A tyrosine lies on a strand of our target, the ferrous iron transporter FeoA-like domain-containing protein from Bacillota, and all three CDR loops of a nanobody gather around it. Every structure you meet here is generated by a model, and every effect on binding is predicted from those structures rather than measured.

Here is the target: MSIDGGCLSLISLSDVSTGAYCHIAAVELEGLLRRRILDLGMIPGTLVKCVRRSAAGDPIAFAVRGSTIALRNEDARCIKVYPTN

And here is the starting nanobody: EVQLVESGGGLVKPGGSLRLSCAASGFTLSDYLMAWFRQAPGKEREFVSAIFWDGITKYADSVKGRFTISRDNAKNSLYLQMNSLRAEDTAVYYCARVDLGGITARGGQPKYWGQGTLVTVSS

This is the structural model for those sequences.
Amino acid sequence: MSIDGGCLSLISLSDVSTGAYCHIAAVELEGLLRRRILDLGMIPGTLVKCVRRSAAGDPIAFAVRGSTIALRNEDARCIKVYPTN
Amino acid sequence: EVQLVESGGGLVKPGGSLRLSCAASGFTLSDYLMAWFRQAPGKEREFVSAIFWDGITKYADSVKGRFTISRDNAKNSLYLQMNSLRAEDTAVYYCARVDLGGITARGGQPKYWGQGTLVTVSS
Repeated sequence: MSIDGGCLSLISLSDVSTGAYCHIAAVELEGLLRRRILDLGMIPGTLVKCVRRSAAGDPIAFAVRGSTIALRNEDARCIKVYPTN
Repeated sequence: EVQLVESGGGLVKPGGSLRLSCAASGFTLSDYLMAWFRQAPGKEREFVSAIFWDGITKYADSVKGRFTISRDNAKNSLYLQMNSLRAEDTAVYYCARVDLGGITARGGQPKYWGQGTLVTVSS
């Protein structure tokens, strides 16, 4: 499947650019962290926006269902998304 | 059983329009990420357009502004309105369902495809 310029690509949430939107495809975390992520509304199908990164690039802030949550890069890497724009 | 059946392809002159339809059975179309792909002779299958379950749409750069994806939930059908057609749009067009979810991400590639419908844009 070719990439760029409007391809339908599956990427990690950690790779979403600041200001960009995406749709959650899968949450590949396990255990209590997975439960917490799903409870916060990061479930398959949900629209999410990357709103900012710390100066170190970690943690990353995401807007989800009107709330802002912060994730470490290592955890965001385990969430697969479709970039929306 | 999941089935996708495309129709509406044909021969059209440059600058013309066609509307493709995809009838879905075995699932509720609006619950899934649905997409159109196309494959020209000698080329790989390429993304054309998608409609997310929340109604947000996405288009390949080559078709943006000319093609419109839509769906009709009552008919469980997906559509692609193609305007200002060019010779480069000649291809077999496929309706596809892209599966999401679960602990393991097996998405990113469509899992179910229709048989395809041929669009030929020629003088």

We number sequentially along each chain, which makes that tyrosine the target's Y82. The binder's L33 in CDR1, F52 in CDR2, and V98 and L100 in CDR3 all rest against it. Nearby, the target's H23 meets F52, W53, D54 and I56 of CDR2. Each candidate is made from, and compared with, the best design so far, which I call the template.

We begin in CDR3 with I103L+G107Y+G108S+K111F, and predicted affinity rises. Position 103 leaves the target's R34 to graze E28, and position 108 loses its backbone hydrogen bond to Y82. The new Y107 only brushes the target's L10, and F111 finds no steady partner. The gains are in the framework, where E44 and R45 meet the target's S2 and M1, although E44 also nears the like-charged D4. These contacts don't clearly explain the improvement, but all four changes enter the template.

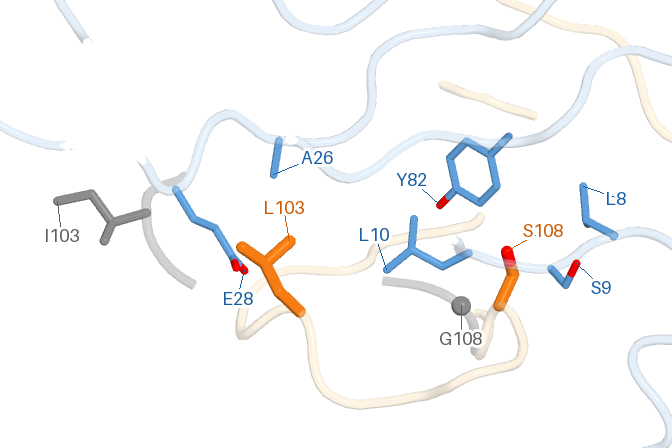
I103L and G108S near the target's L10, E28 and Y82, with the old binder laid onto the new pose, old side chains gray, new ones orange and target residues blue. The close-ups each come from a single predicted structure, whose polar contacts are dashed; the description keeps to bonds found in a majority of the models.

With A50M+F52S+W53V+Y59M, all in CDR2, predicted affinity falls sharply. In the template, F52 and W53 both cover the target's H23 and Y82, while A50 sits against its L8. The model cannot place this candidate reliably, so I can only suggest that it loses aromatic packing or crowds L8.

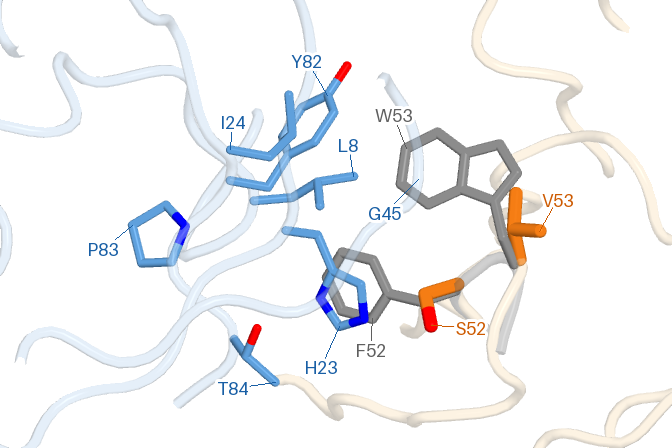
F52S and W53V, overlaid on the template's pose, beside the target's H23, G45 and Y82.

As far as modelled binding goes, L33F+K58Y+Y107T is very detrimental. The binder's L33 normally leans on Y82, and its K58 donates hydrogen bonds to the target's backbone at C7 and P83. Rigid rings may fit poorly at either position, but no dependable pose emerges to tell us.

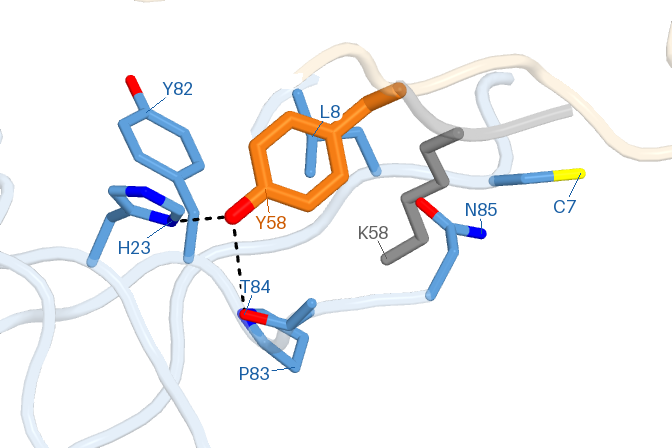
K58Y among the target's C7, P83 and T84.

Next we modify the binder through F52T+D54T+L100R, and its expected affinity drops steeply. We remove a ring from the target's H23 and Y82, replace the aspartate that hydrogen-bonds to H23, and put a charge where leucine meets the target's L10 and Y82. Any of these could hurt, and the new arrangement is uncertain.

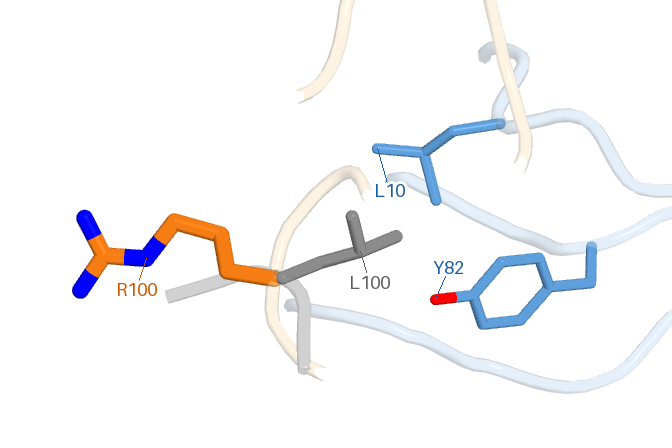
L100R, overlaid on the template's pose, near the target's L10 and Y82.

With W53Y+I56L+V98I+Q109M, computed affinity falls a long way. The first three look conservative, yet the model finds no convincing complex. The template's W53 lies against the target's H23, G45 and Y82, and its I56 against H23 and L47, so exact shape may matter here, though we cannot single out one change.

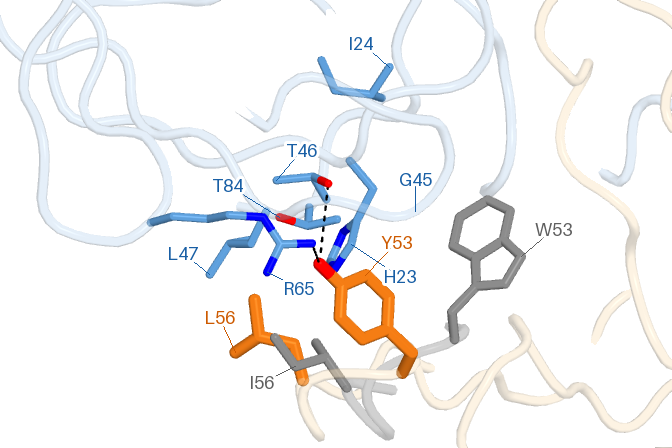
W53Y and I56L around the target's H23, G45 and L47.

For predicted binding, F52Y+K58P+V98W+L103D is strongly detrimental. Proline cannot supply lysine's hydrogen bonds to the target's backbone, and positions 52 and 98 bring a hydroxyl and a bulky ring close to the target's Y82. The pose is unresolved, so these remain possible causes.

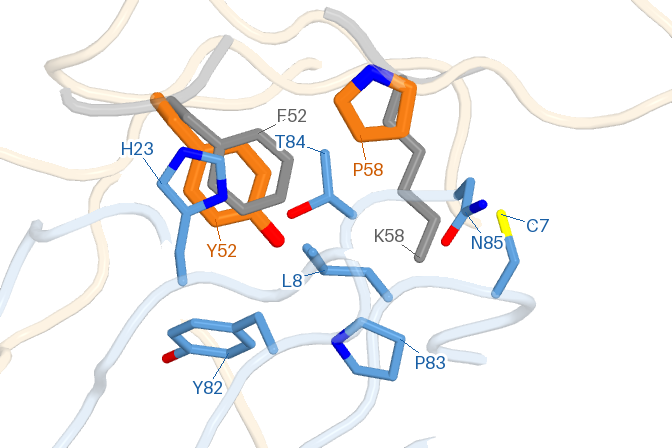
F52Y and K58P, overlaid on the template's pose, with the target's C7, H23, Y82 and P83.

Now the binder is modified through K58I alone, and its predicted affinity falls. Isoleucine has no amino group to offer the backbone carbonyls of the target's C7 and P83. That is a plausible cost in this template, although we have no trustworthy structure of the candidate.

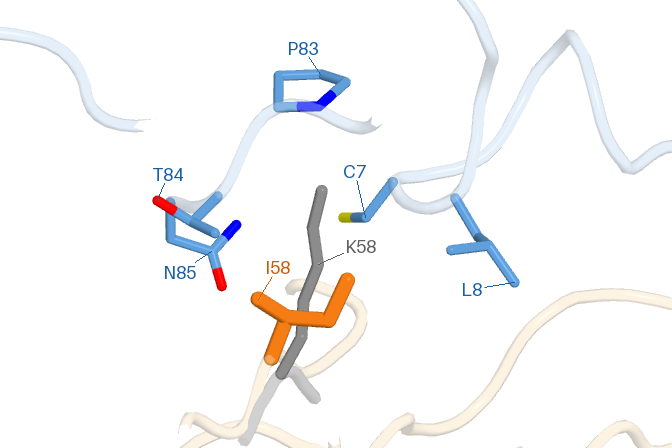
K58I beside the target's C7, P83 and T84.

With L33W+K58R+L103N+S108L, modelled affinity falls heavily. Arginine keeps the charge at binder position 58 but alters its reach and hydrogen-bonding geometry, while tryptophan greatly enlarges a side chain that rests on the target's Y82. Without a settled pose, I cannot say which matters.

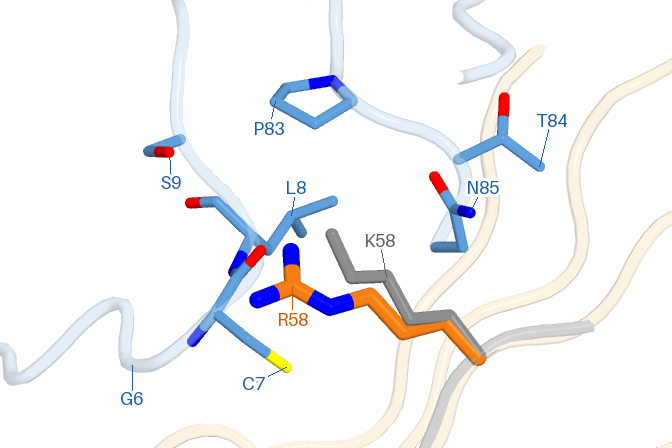
K58R, overlaid on the template's pose, near the target's G6, C7 and P83.

As for K58N, it is predicted to be very detrimental to binding. Asparagine can donate hydrogen bonds, but it is neutral and perhaps too short to bridge the target's C7 and P83 as lysine does. Again the binder's placement is unclear.

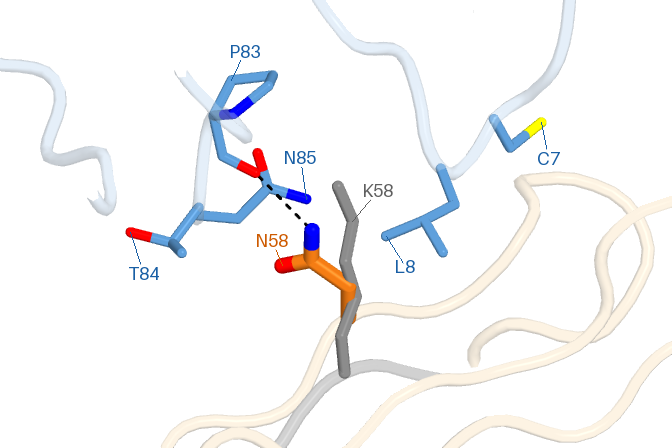
K58N with the target's C7, L8 and P83.

We then modify CDR2 through W53Q+K58I+Y59K, and predicted affinity rises. The binder shifts. Its I58 gives up lysine's hydrogen bonds and settles against the target's T84, Q53 keeps only a light touch on G45, and K59 skims G6. Elsewhere, the binder's L33 gains the target's L8, and G101 forms a backbone-to-backbone hydrogen bond with A25. Framework contacts with the target's S2 and I3 go, as does the close approach of E44 to its D4.

Remember that K58I alone lowers predicted affinity. Its companions apparently allow a pose in which isoleucine has something to lean on. This candidate becomes the template.

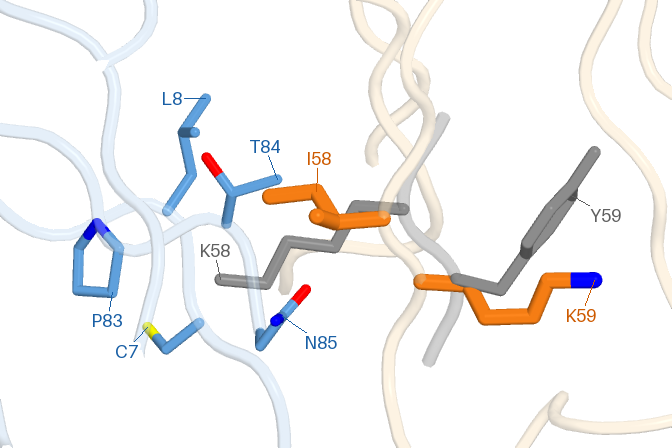
K58I and Y59K near the target's C7, P83 and T84.

With D31N+I58Q+G102R+Q109D, expected affinity falls sharply. The binder's Q58 recovers a hydrogen bond to the backbone of the target's P83, but the pose moves, L33 leaves the target's L8, and position 109 leaves L10. The recovered bond seems not to pay for the lost packing.

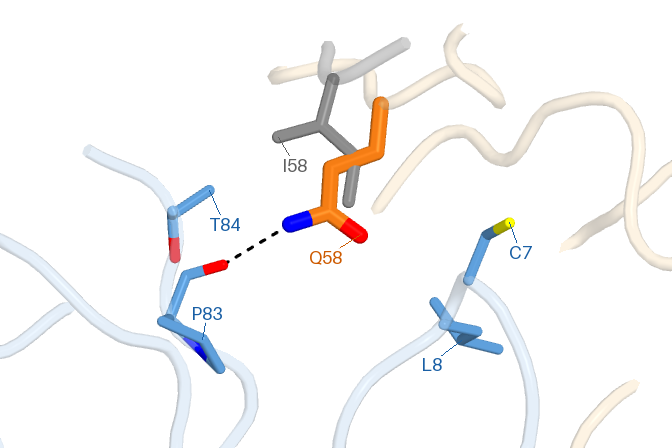
I58Q beside the target's P83 and T84.

As far as predicted binding goes, A105S in CDR3 is beneficial. The alanine rests on the target's E28, whereas the serine has no lasting contact at all. Its neighbors gain instead: L103 meets the target's A26, and Q109 lies against A25 and hydrogen-bonds to Y82. I infer that the more polar residue lets the loop seat differently, and we carry it forward.

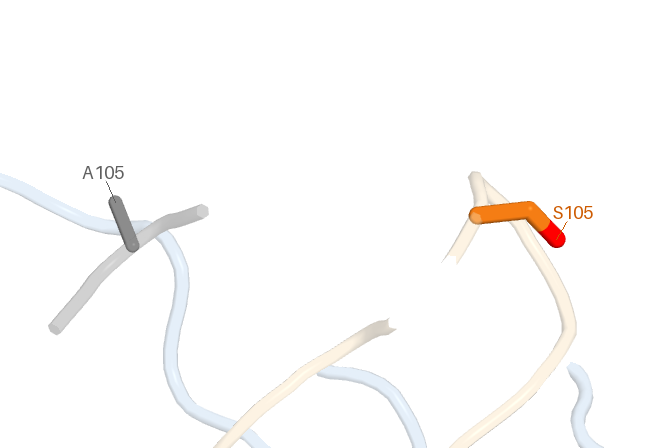
A105S, with the old binder laid onto the new pose and no target residue close enough to draw.

Modify that template through T57A+K59S+L100V, and computed affinity drops steeply. By now the binder's T57 pairs its backbone with the target's M1 and I3 and hydrogen-bonds to S2, and alanine keeps none of this. The shorter V100 leaves the target's A25, P44 and Y82 for a backbone hydrogen bond to R34. The binder sits in a different pose, with both footholds gone.

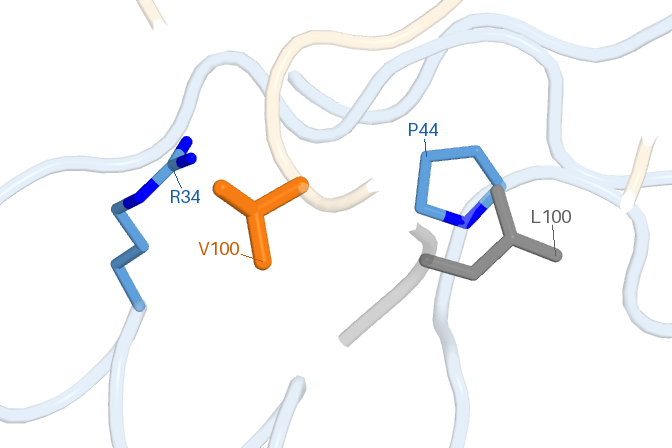
L100V near the target's R34 and P44, with the old binder laid onto the new pose.

With Y107K, predicted affinity falls. The tyrosine only grazes the target's L10, and the lysine holds nothing steadily. Yet the binder's L103 loses E28 and its Q109 loses packing against A25, which suggests that position 107 helps arrange the rest of CDR3.

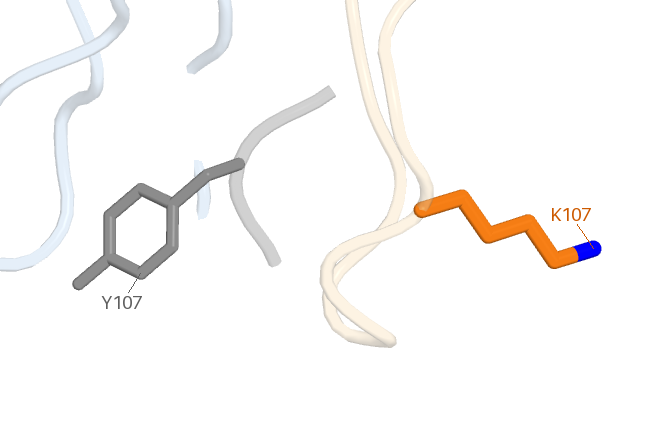
Y107K, with the old binder laid onto the new pose and no target residue within drawing range.

For modelled binding, L33F+T57L+Y107T+Q109Y is highly detrimental. The template's Q109 hydrogen-bonds to the target's Y82 and the backbone of A25, a job suited to an amide that both donates and accepts. Tyrosine may not manage it, but the well-connected L33 and T57 change too, and no reliable pose separates their effects.

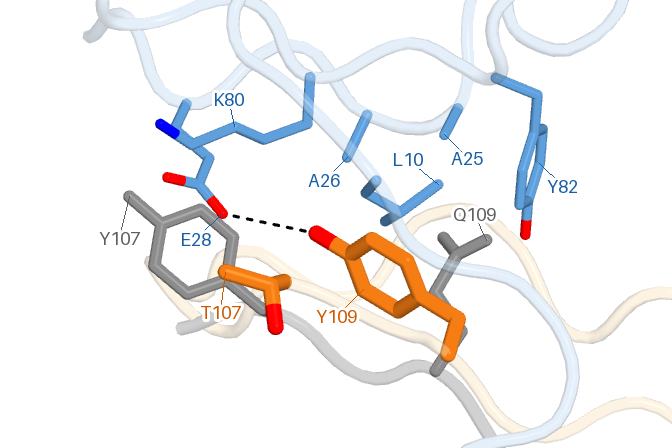
Q109Y and Y107T near the target's L10, A25 and Y82.

When the binder is modified through A35I+L100F+L103F, its predicted affinity falls a long way. All three side chains grow, and the pose shifts. F100 keeps the target's A25 and P44 but loses Y82, F103 lets go of A26 and E28, and the binder's Q109 loses its hydrogen bonds. The added bulk seems to unseat CDR3, despite new packing elsewhere.

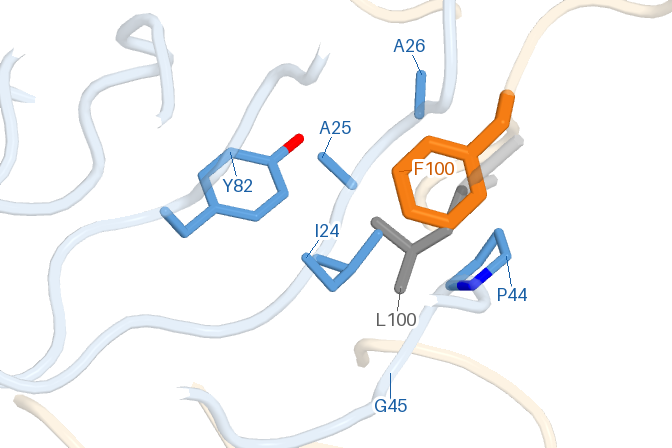
L100F among the target's A25, P44 and Y82.

With F52R+K59A+Y107T, expected affinity falls heavily. A flexible, charged arginine replaces the binder's ring against the target's H23 and Y82. That is a likely suspect, but two other changes come with it, and the model leaves the complex undetermined.

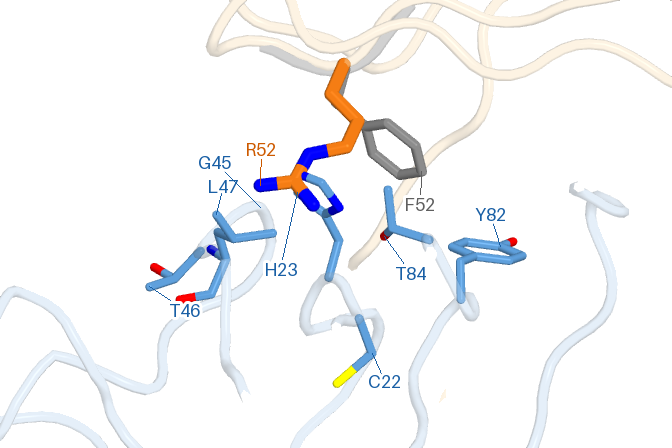
F52R, overlaid on the template's pose, beside the target's H23, L47 and Y82.

As far as computed binding goes, K59A+Y107N+S108T+F111W is very detrimental. The first three positions touch the target only lightly in the template, while F111 rests on its L8. In the shifted pose, W111 meets the target's I3 instead, L100 loses A25 and Y82, and L103 loses A26. Changes at the edge appear to disturb the center.

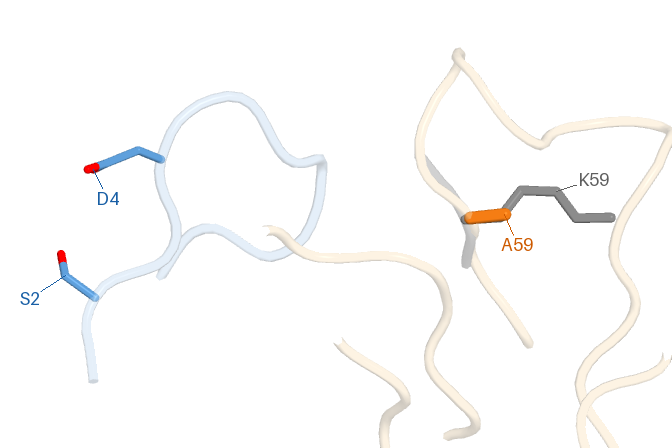
K59A near the target's S2 and D4.

We modify the binder through L33Y+G55L+T57E+L100F, and predicted affinity drops sharply. Both leucines on the target's Y82 become aromatic, while CDR2 gains bulk and a negative charge where it meets the target's N-terminal residues. Crowding is plausible, but there is no firm pose to confirm it.

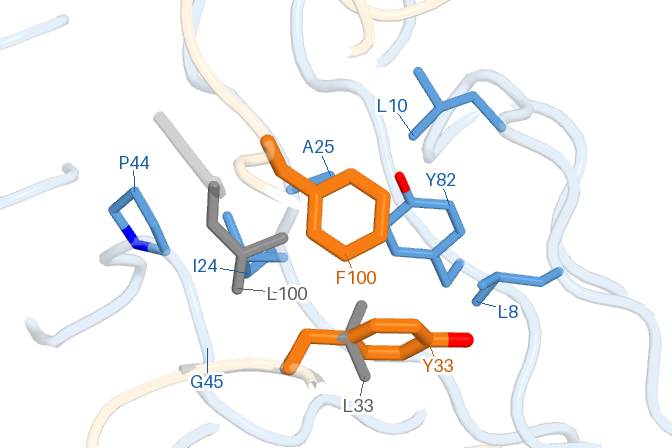
L100F and L33Y, overlaid on the template's pose, with the target's L8, A25, P44 and Y82.

The best design, then, is the template that carries W53Q+K58I+Y59K+I103L+A105S+G107Y+G108S+K111F. It is predicted to bind far better than the start, and its interface is modelled with confidence.

Here is its sequence: EVQLVESGGGLVKPGGSLRLSCAASGFTLSDYLMAWFRQAPGKEREFVSAIFQDGITIKADSVKGRFTISRDNAKNSLYLQMNSLRAEDTAVYYCARVDLGGLTSRYSQPFYWGQGTLVTVSS

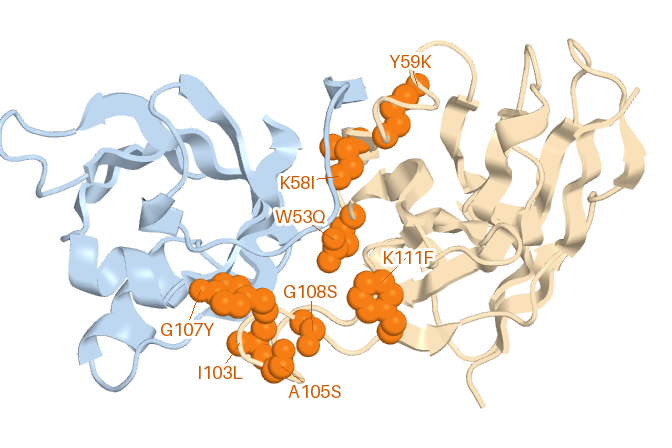
The whole final complex, with the target pale blue, the binder pale orange and side chains that differ from the start as orange spheres.

So what does this target want? Around its Y82, the predictions favor leucines at binder positions 33 and 100, phenylalanine at 52, and a hydrogen-bonding glutamine at 109. Its H23 takes packing from F52 and I56 and a hydrogen bond from D54, and its L8 is covered by the binder's nonpolar L33, F37, F47, A50 and F111. Backbone pairing completes the interface, from the binder's T57 to the target's M1 and I3, and from G101 to A25.

The predictions also favor serine over alanine at binder position 105 and tyrosine over lysine at 107, probably for the way they set CDR3. Position 58 depends on context: lysine does best in the earlier pose, and isoleucine succeeds alongside Q53 and K59.

What they suggest avoiding is larger rings at 33 and 100, or replacing F52, T57 or Q109. Each of those changes comes only in combination with others, so treat them as cautions about a closely fitted surface, where a bigger side chain need not mean better packing.